Edits to a nanobody against a Tenacibaculum DUF4377 domain-containing protein

The target, a DUF4377 domain-containing protein from Tenacibaculum (possibly one domain of it): MGTMIYTKISSLFTRTISKKPKKEKLITIASKRIVNNINSLKKGILIKEKSFNDWTLYNRDIKGFIYEDGYEYELIVSENDIEKTFSLVRVLTKTKKLSENLPC

The starting nanobody, numbered sequentially rather than by an antibody scheme: DVQLVESGGGVVQPGGSLRLSCVASGYSISTSFMGWYRQAPGKEREKVAHIFIRGRTEYADSAKGRFTISRDESKNTVYLQMNSLRPEDTAAYYCRALNLVLLGDYWGQGTLVTVSS

This is the structural model for those sequences.
């Protein structure tokens, strides 16, 4: 490898991280999901991003993240630029609380 | 289908007033969390005002005391009354609806407000 790529590089001097040095972002997950009255099987996760300090609807799974009702989370996620979907990198906090200013 | 259409933008002098309207179609605003947002050229979109499903309102610090969000369910319309306008209020203003029945997060196309002498 021409440059080092460190995914967990402990003893290798490999190729440098080549493309997107950091596409990680902090998001907050609300302690309640929205349930569709017409279709009760549909549930929307509410998220906050730093760039938009307001609850937004996220109708997809966050890969690697298991939602538990009643907890507000702070997550580090990576974003797939093409699909605009999130994958879990790390859970920073998991707090049992009722999130403020939920749309209700 | 579902649509939000803003109107009421324009050019106004500092200290002036404008009233923005957002007409919703395809669903009732009575089941929606509604808000007004704005984006100035080269800046991030920011909250201006919210009106919650049960009628509580909330304002950004920059808008408090000058702007009033309200709604008329019979016309399926949300309003933003903007008073004492300043040059820094110049932006595209967007209406947003988060509808809890449709599980949809909808935005209008925006209406331009320009405050200049």
């Amino acid at each position: 490898m021409g440059t080092m790529i460190y995914t967990k590089i402990s003893s290798l001097f490999t190729r440098t991280i080549s493309k997107k040095p950091k596409k990680e972002k902090l998001i907050t997950i609300a302690s309640k999901r929205i349930v569709n009255n017409i279709n009760s099987l549909k549930k929307g996760i509410l998220i906050k991003e730093k760039s938009f300090n307001d609850w937004t609807l996220y109708n997809r799974d966050i890969k690697g993240f298991i939602y538990e009702d009643g907890y507000e989370y702070e997550l580090i996620v990576s974003e797939n630029d093409i699909e605009k979907t999130f994958s879990l990198v790390r859970v920073l906090t998991k707090t049992k609380k009722l999130s403020e200013n939920l749309p209700c | 289908d579902v649509q939000l259409v803003e109107s009421g933008g324009g050019v106004v002098q500092p200290g002036g007033s404008l009233r923005l309207s957002c007409v919703a179609s395809g669903y009732s605003i009575s089941t929606s969390f509604m808000g007004w947002y704005r984006q100035a050229p080269g800046k991030e979109r920011e909250k201006v005002a919210h009106i919650f499903i049960r009628g509580r309102t909330e304002y950004a610090d920059s808008a408090k005391g000058r702007f009033t969000i309200s709604r008329d369910e019979s016309k399926n319309t949300v309003y933003l009354q903007m008073n004492s306008l300043r040059p820094e209020d110049t932006a595209a203003y967007y209406c947003r609806a988060l509808n809890l029945v449709l599980l949809g997060d909808y935005w209008g196309q925006g209406t331009l407000v320009t405050v200049s002498s």

Nothing was measured in a lab: every structure and outcome here is a computed prediction.

1. The first mutant was F52D+L103Y. The binder's Phe52, in CDR2, lay against target Asn101, Leu102 and Pro103. Its Leu103, in CDR3, touched target Ile34, Asn36 and Lys42 and made a backbone hydrogen bond to Asn59. Predicted affinity decreased, and the starting design remained the reference. The mutant could not be placed reliably on the target. A carboxylate may be a poor partner for a proline ring, or tyrosine may be too bulky at 103, but the two effects could not be separated.

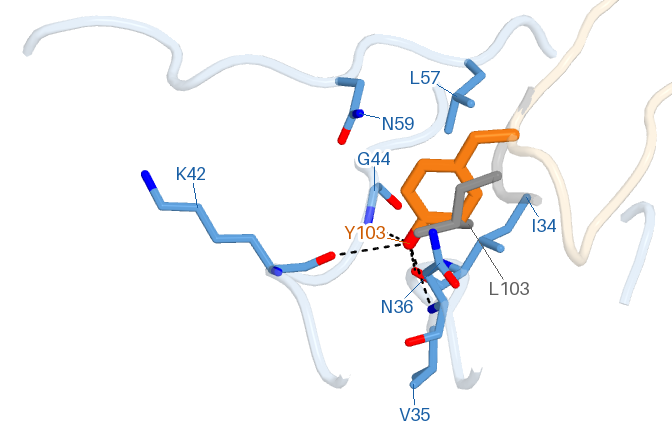
L103Y near target Ile34, Asn36, Lys42 and Asn59, with the old side chain in gray, the new one in orange and target residues in blue. Here and below, any dashes link polar atoms that lie close in one sampled model; a bond that most other predictions lack is treated as absent in the text.

2. L100F+L103I changed two CDR3 leucines. Leu100 touched only target Ile34, which Leu103 also contacted along with Asn36 and Lys42. The mutant ranked better and became the reference. Phe100 spanned target Ile34, Pro103 and Cys104, while Ile103 added target Val35 and Leu57. Elsewhere, binder Glu44, Arg45 and Leu98 picked up target Ser51, Phe52 and Ile34, respectively, and CDR2 let go of target Asn101 and Cys104. Broader hydrophobic coverage probably helped, though neither edit can be credited alone.

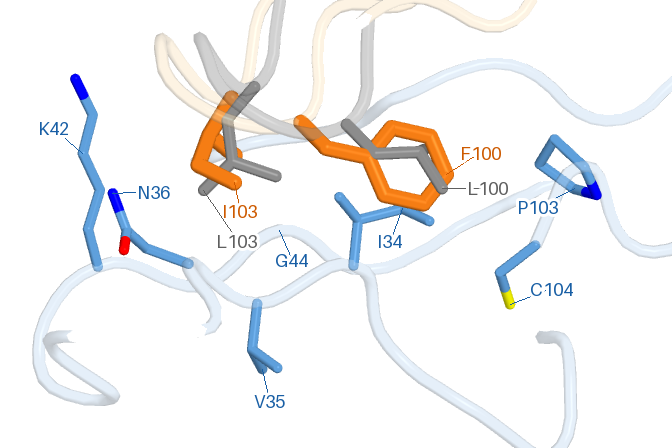
L100F+L103I with target Ile34, Val35, Lys42, Pro103 and Cys104.

3. L102R+D105L was also in CDR3. Binder Leu102 only grazed target Lys42, whereas Asp105 rested against target Leu57 and hydrogen-bonded to its backbone. The predicted effect was strongly negative, and no dependable binding mode emerged. A leucine side chain cannot make that hydrogen bond, and an arginine near Lys42 could be repelled, so either edit might have been responsible.

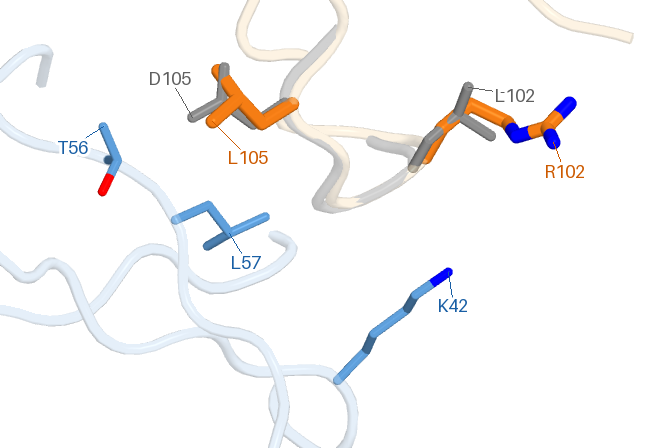
L102R+D105L overlaid on the reference pose, beside target Lys42, Thr56 and Leu57.

4. D105P changed only the aspartate that bonded to the backbone of target Leu57. Predicted affinity decreased sharply. The complex was too uncertain to read contacts from, but here the loss belonged to position 105 alone. Proline removes the polar side chain and also restricts the backbone, so the cause could have been the missing bond, a distorted CDR3, or both.

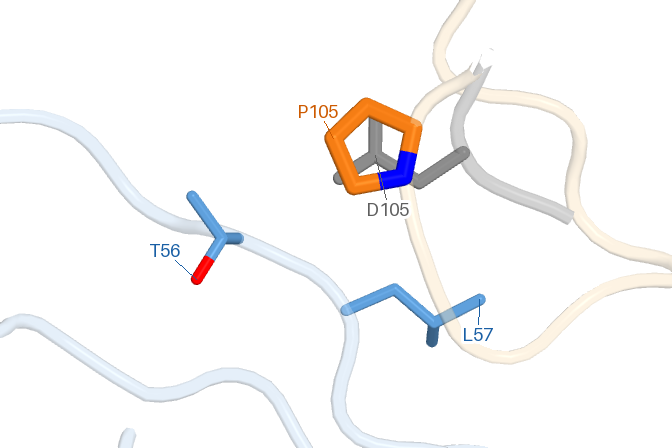
D105P superimposed on the reference pose, with target Thr56 and Leu57.

5. L98M replaced a CDR3 leucine that sat against target Ile34 and Pro103. This was a better predicted binder, and the edit was carried forward. Met98 kept Pro103 and traded Ile34 for the target's strand residues Leu46, Thr56 and Leu57, while binder Glu44 lost touch with target Ser51. Methionine is still hydrophobic but is longer and unbranched, which likely let it reach a surface that leucine could not.

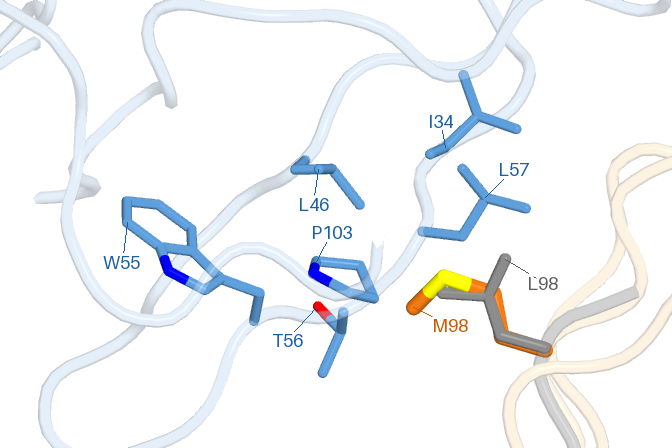
L98M among target Ile34, Leu46, Thr56, Leu57 and Pro103.

6. F100Y+D105Y put tyrosines at two CDR3 positions. Phe100 had bridged target Ile34, Pro103 and Cys104, and Asp105 had held the backbone of target Leu57. The mutant ranked far worse, with no trustworthy placement. Replacing the aspartate may have been enough, as in mutant 4, although a hydroxyl in the nonpolar surroundings of position 100 could have added to the cost.

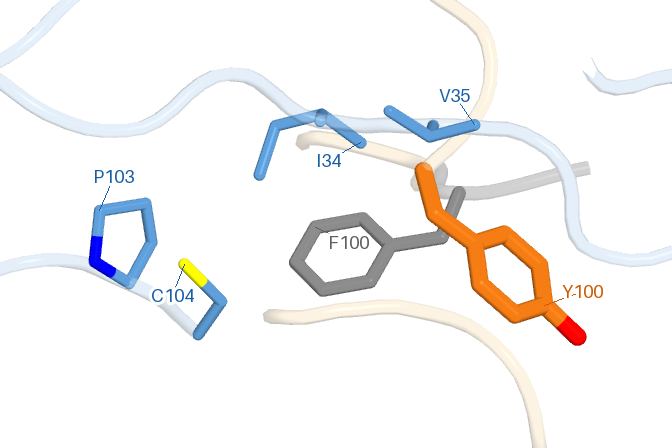
F100Y laid over the reference pose, near target Ile34, Pro103 and Cys104.

7. F52Y+F100G altered two binder phenylalanines that both touched target Pro103, with Phe100 also reaching Ile34 and Cys104. A large decrease in predicted affinity followed, and the new contacts could not be established. Glycine removes the whole ring and makes a loop more flexible, so it seemed a likelier cause than the added hydroxyl at 52, but this pair did not isolate it.

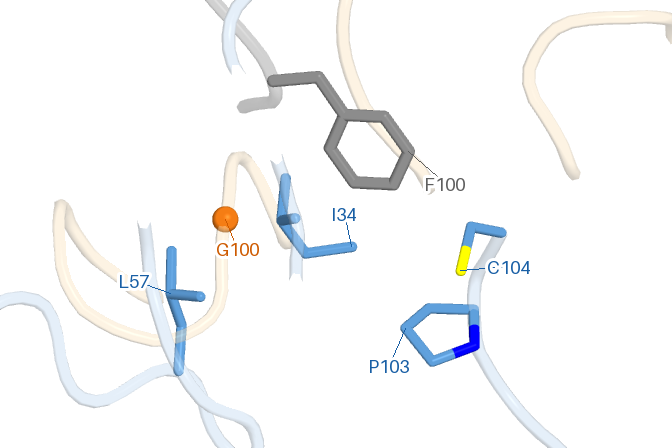
F100G overlaid on the reference pose, with target Ile34, Leu57, Pro103 and Cys104.

8. F33I+I103Y paired edits in CDR1 and CDR3. Phe33 leaned on target Pro103. In the reference, binder Ile103 contacted target Ile34, Val35, Asn36, Lys42, Lys43 and Leu57, and its backbone bonded to Asn59. The result was a much poorer predicted binder whose position on the target was uncertain. Tyrosine at 103 had now appeared in two unfavorable mutants, suggesting a poor fit, although losing the flat ring at 33 could have mattered as much.

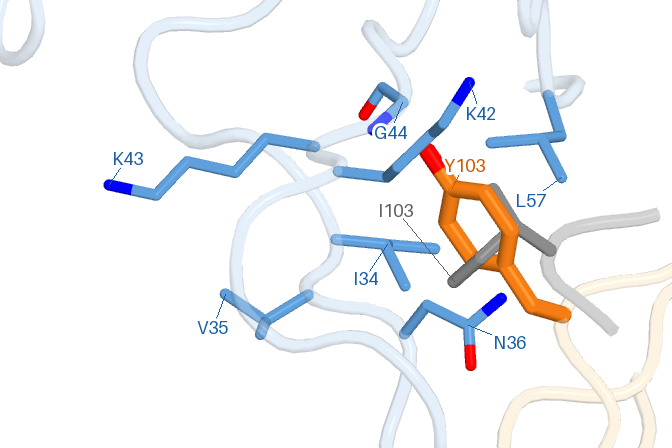
I103Y among target Ile34, Val35, Asn36, Lys42, Lys43 and Leu57.

9. In V101T+G104L, both within CDR3, the original valine made a backbone hydrogen bond to target Asn36, and the glycine just brushed target Leu57 and Asn59. The predicted effect was large and negative, leaving no reliable complex to inspect. Threonine could in principle keep a backbone bond, so suspicion fell more on position 104, where leucine might crowd the target or disfavor a turn that glycine allows.

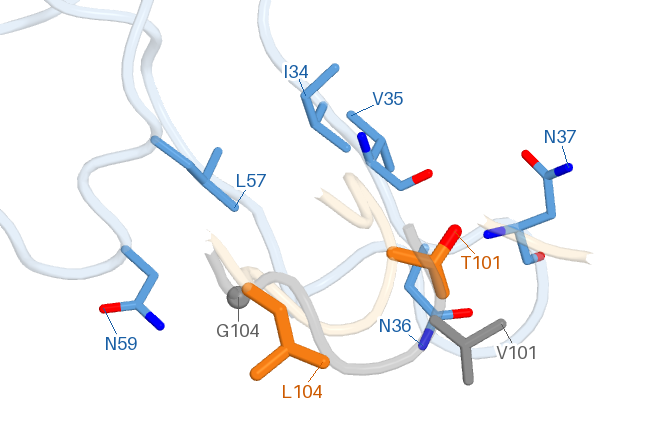
V101T+G104L superimposed on the reference pose, near target Asn36, Leu57 and Asn59.

10. F100K was a single edit of the ring that lay across target Ile34, Pro103 and Cys104. It ranked far worse. Lys100 gave up those contacts and hydrogen-bonded to target Asn37 instead, while binder Met98 gained target Ile34 and lost Thr56. A polar bond, which must compete with water, apparently could not repay the loss of the ring's hydrophobic contacts.

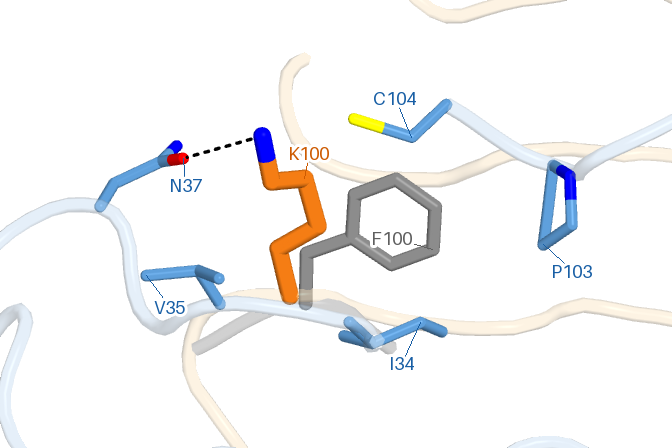
F100K with target Ile34, Asn37, Pro103 and Cys104.

11. R96Y replaced the CDR3 arginine that formed a salt bridge with target Asp54 and a hydrogen bond to the backbone of Trp55. Predicted affinity decreased. Tyr96 made only glancing contact with target Trp55, Thr56 and Leu57, and binder His50 also lost its hydrogen bond to Asp54. The arginine's positive charge probably both paired with that aspartate and helped position it for other partners.

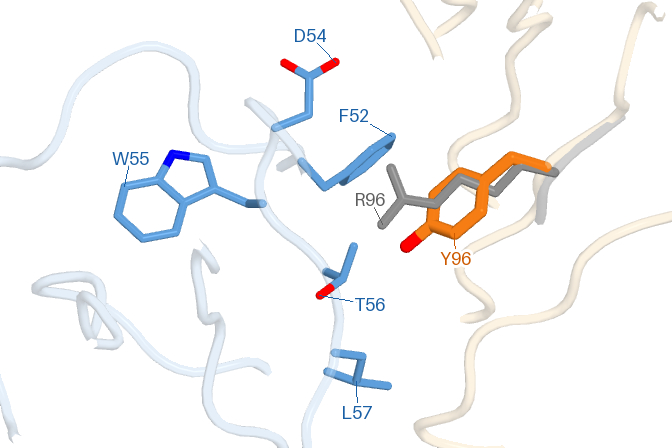
R96Y beside target Asp54, Trp55, Thr56 and Leu57.

12. R96N+I103F changed the same arginine together with the isoleucine nestled between the target's Ile34 and Lys42 regions. Predicted affinity fell steeply. Asn96 made no consistent contact with the target. Phe103 kept most of the isoleucine's partners, including the backbone bond to target Asn59, but lost Leu57. The contacts pointed mainly to the short, neutral asparagine, without excluding a penalty from the ring at 103.

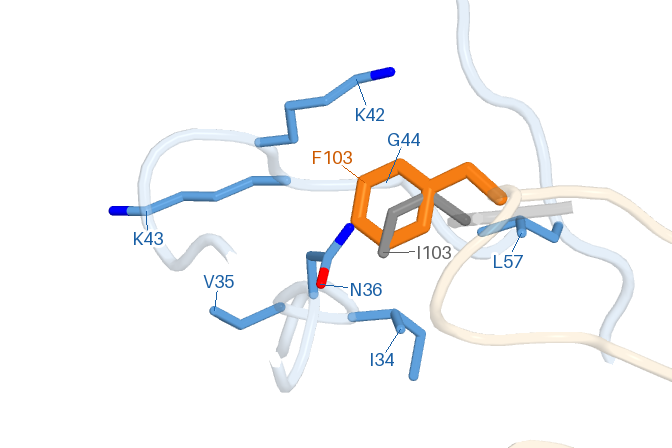
I103F surrounded by target Ile34, Val35, Asn36, Lys42, Lys43 and Leu57.

13. H50Y+L102V involved His50 in CDR2, which hydrogen-bonded to target Asp54, and binder Leu102, whose backbone now bonded to target Lys42. This mutant was a far poorer predicted binder. Tyr50 still bonded to Asp54, but Val102 had no lasting contact, and binder Met98 and Ile103 lost target Thr56 and Lys43, respectively. Either the larger ring or the beta-branched valine may have shifted CDR3, though these modest changes did not fully explain so large a drop.

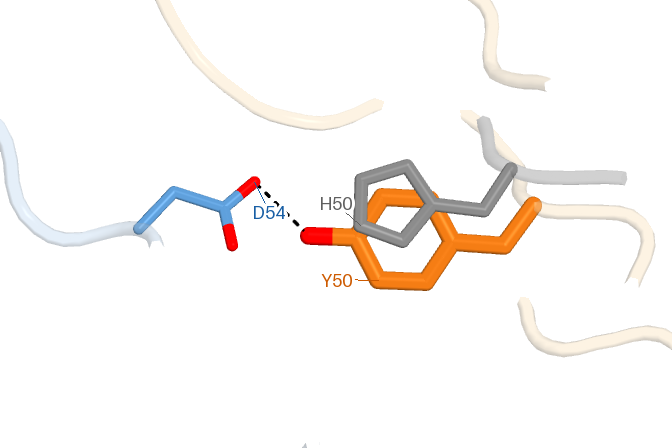
H50Y next to target Asp54.

14. F33E+F100I exchanged two binder rings that met target Pro103, the second of which also touched Ile34 and Cys104. The mutant ranked much worse and had no well-defined placement. Glutamate would bring a charge against a nonpolar proline, and isoleucine, like the original leucine at 100, may lack the reach of phenylalanine. Their shares of the loss remained unknown.

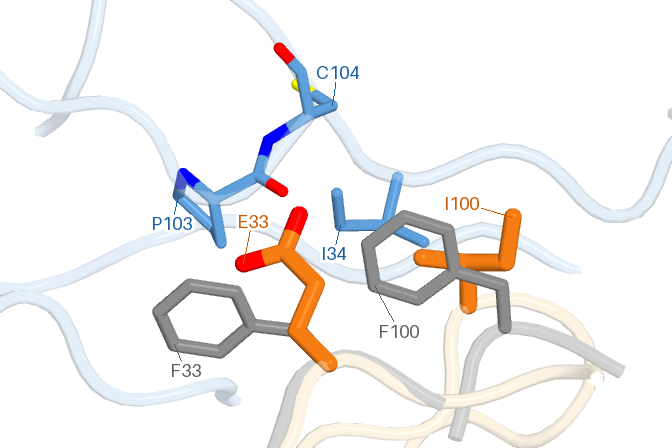
F33E+F100I laid over the reference pose, with target Ile34, Pro103 and Cys104.

15. R96L+L102Y replaced the arginine bonded to target Asp54 and Trp55, plus the leucine whose backbone met target Lys42. The predicted effect was heavily negative, and the modelled complex was unreliable. Leucine cannot form a salt bridge, which fit the other losses at position 96, although tyrosine at 102 may also have disturbed the loop.

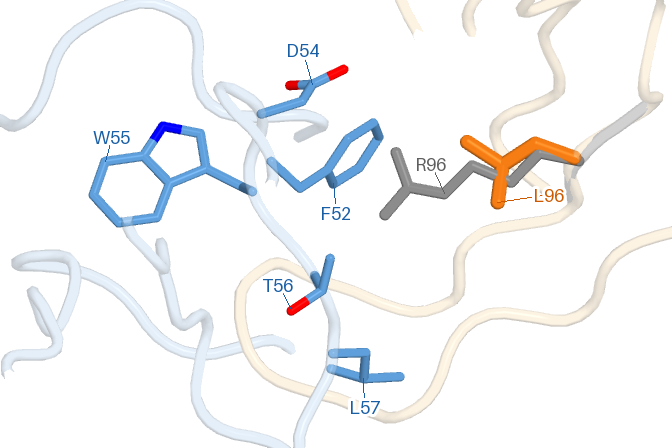
R96L overlaid on the reference pose, near target Phe52, Asp54 and Trp55.

16. F52Y+E58N lay entirely in CDR2. Binder Phe52 touched target Pro103, while Glu58 no longer had a consistent partner on the target. Predicted affinity increased, and both edits were kept. Tyr52 still rested on Pro103 and Asn58 still had no stable contact, so the contacts did not explain the gain or show which edit supplied it. The result did suggest that F100G was the main problem in mutant 7.

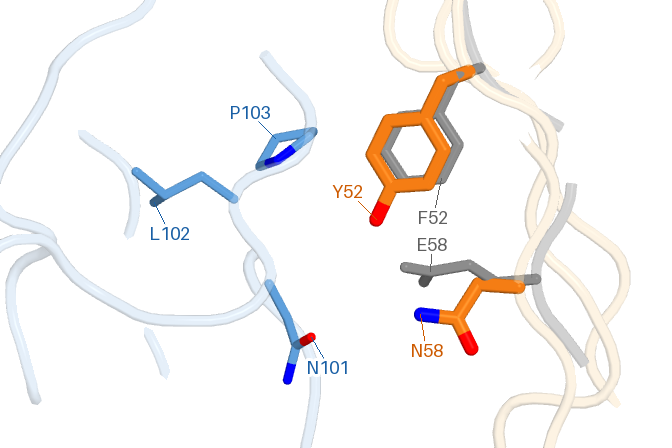
F52Y+E58N with target Asn101, Leu102 and Pro103.

The best design overall carried F52Y+E58N+L98M+L100F+L103I. It ranked far better than the start, and its interface was predicted with moderate confidence.

Its sequence: DVQLVESGGGVVQPGGSLRLSCVASGYSISTSFMGWYRQAPGKEREKVAHIYIRGRTNYADSAKGRFTISRDESKNTVYLQMNSLRPEDTAAYYCRAMNFVLIGDYWGQGTLVTVSS

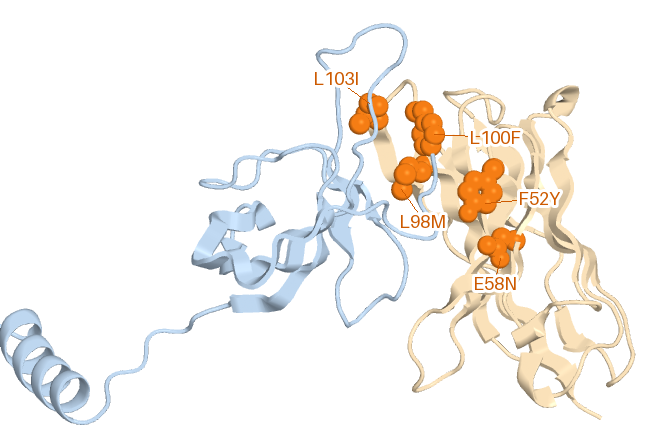
The whole final complex, with the target in pale blue, the binder in pale orange and side chains that differ from the start as orange spheres.

Against this target, the predictions favored a CDR3 with well-shaped hydrophobic side chains. That meant a flexible methionine at 98 for target Leu46, Thr56 and Leu57, and phenylalanine at 100 to span target Ile34, Pro103 and Cys104. It also meant a branched aliphatic residue at 103 for the target's Ile34 and Lys42 regions, though that position was never changed alone. Aromatic rings at binder positions 33 and 52 completed the cover over target Pro103.

The favored polar anchors were binder Arg96, supported by His50 and framework Tyr37, at target Asp54, and binder Asp105 at the backbone of target Leu57. The backbone of binder residues 101 to 103 bonded to target Asn36, Lys42 and Asn59, while framework Tyr37, Arg45 and Trp107 lay against target Phe52.

The clearest things to avoid, from single edits, were lysine at 100, proline at 105 and trading Arg96 for tyrosine. Paired edits argued more tentatively against other replacements of Arg96 or Asp105, aromatics at 103, bulk at 104, changes to binder Leu102 and acidic side chains facing target Pro103.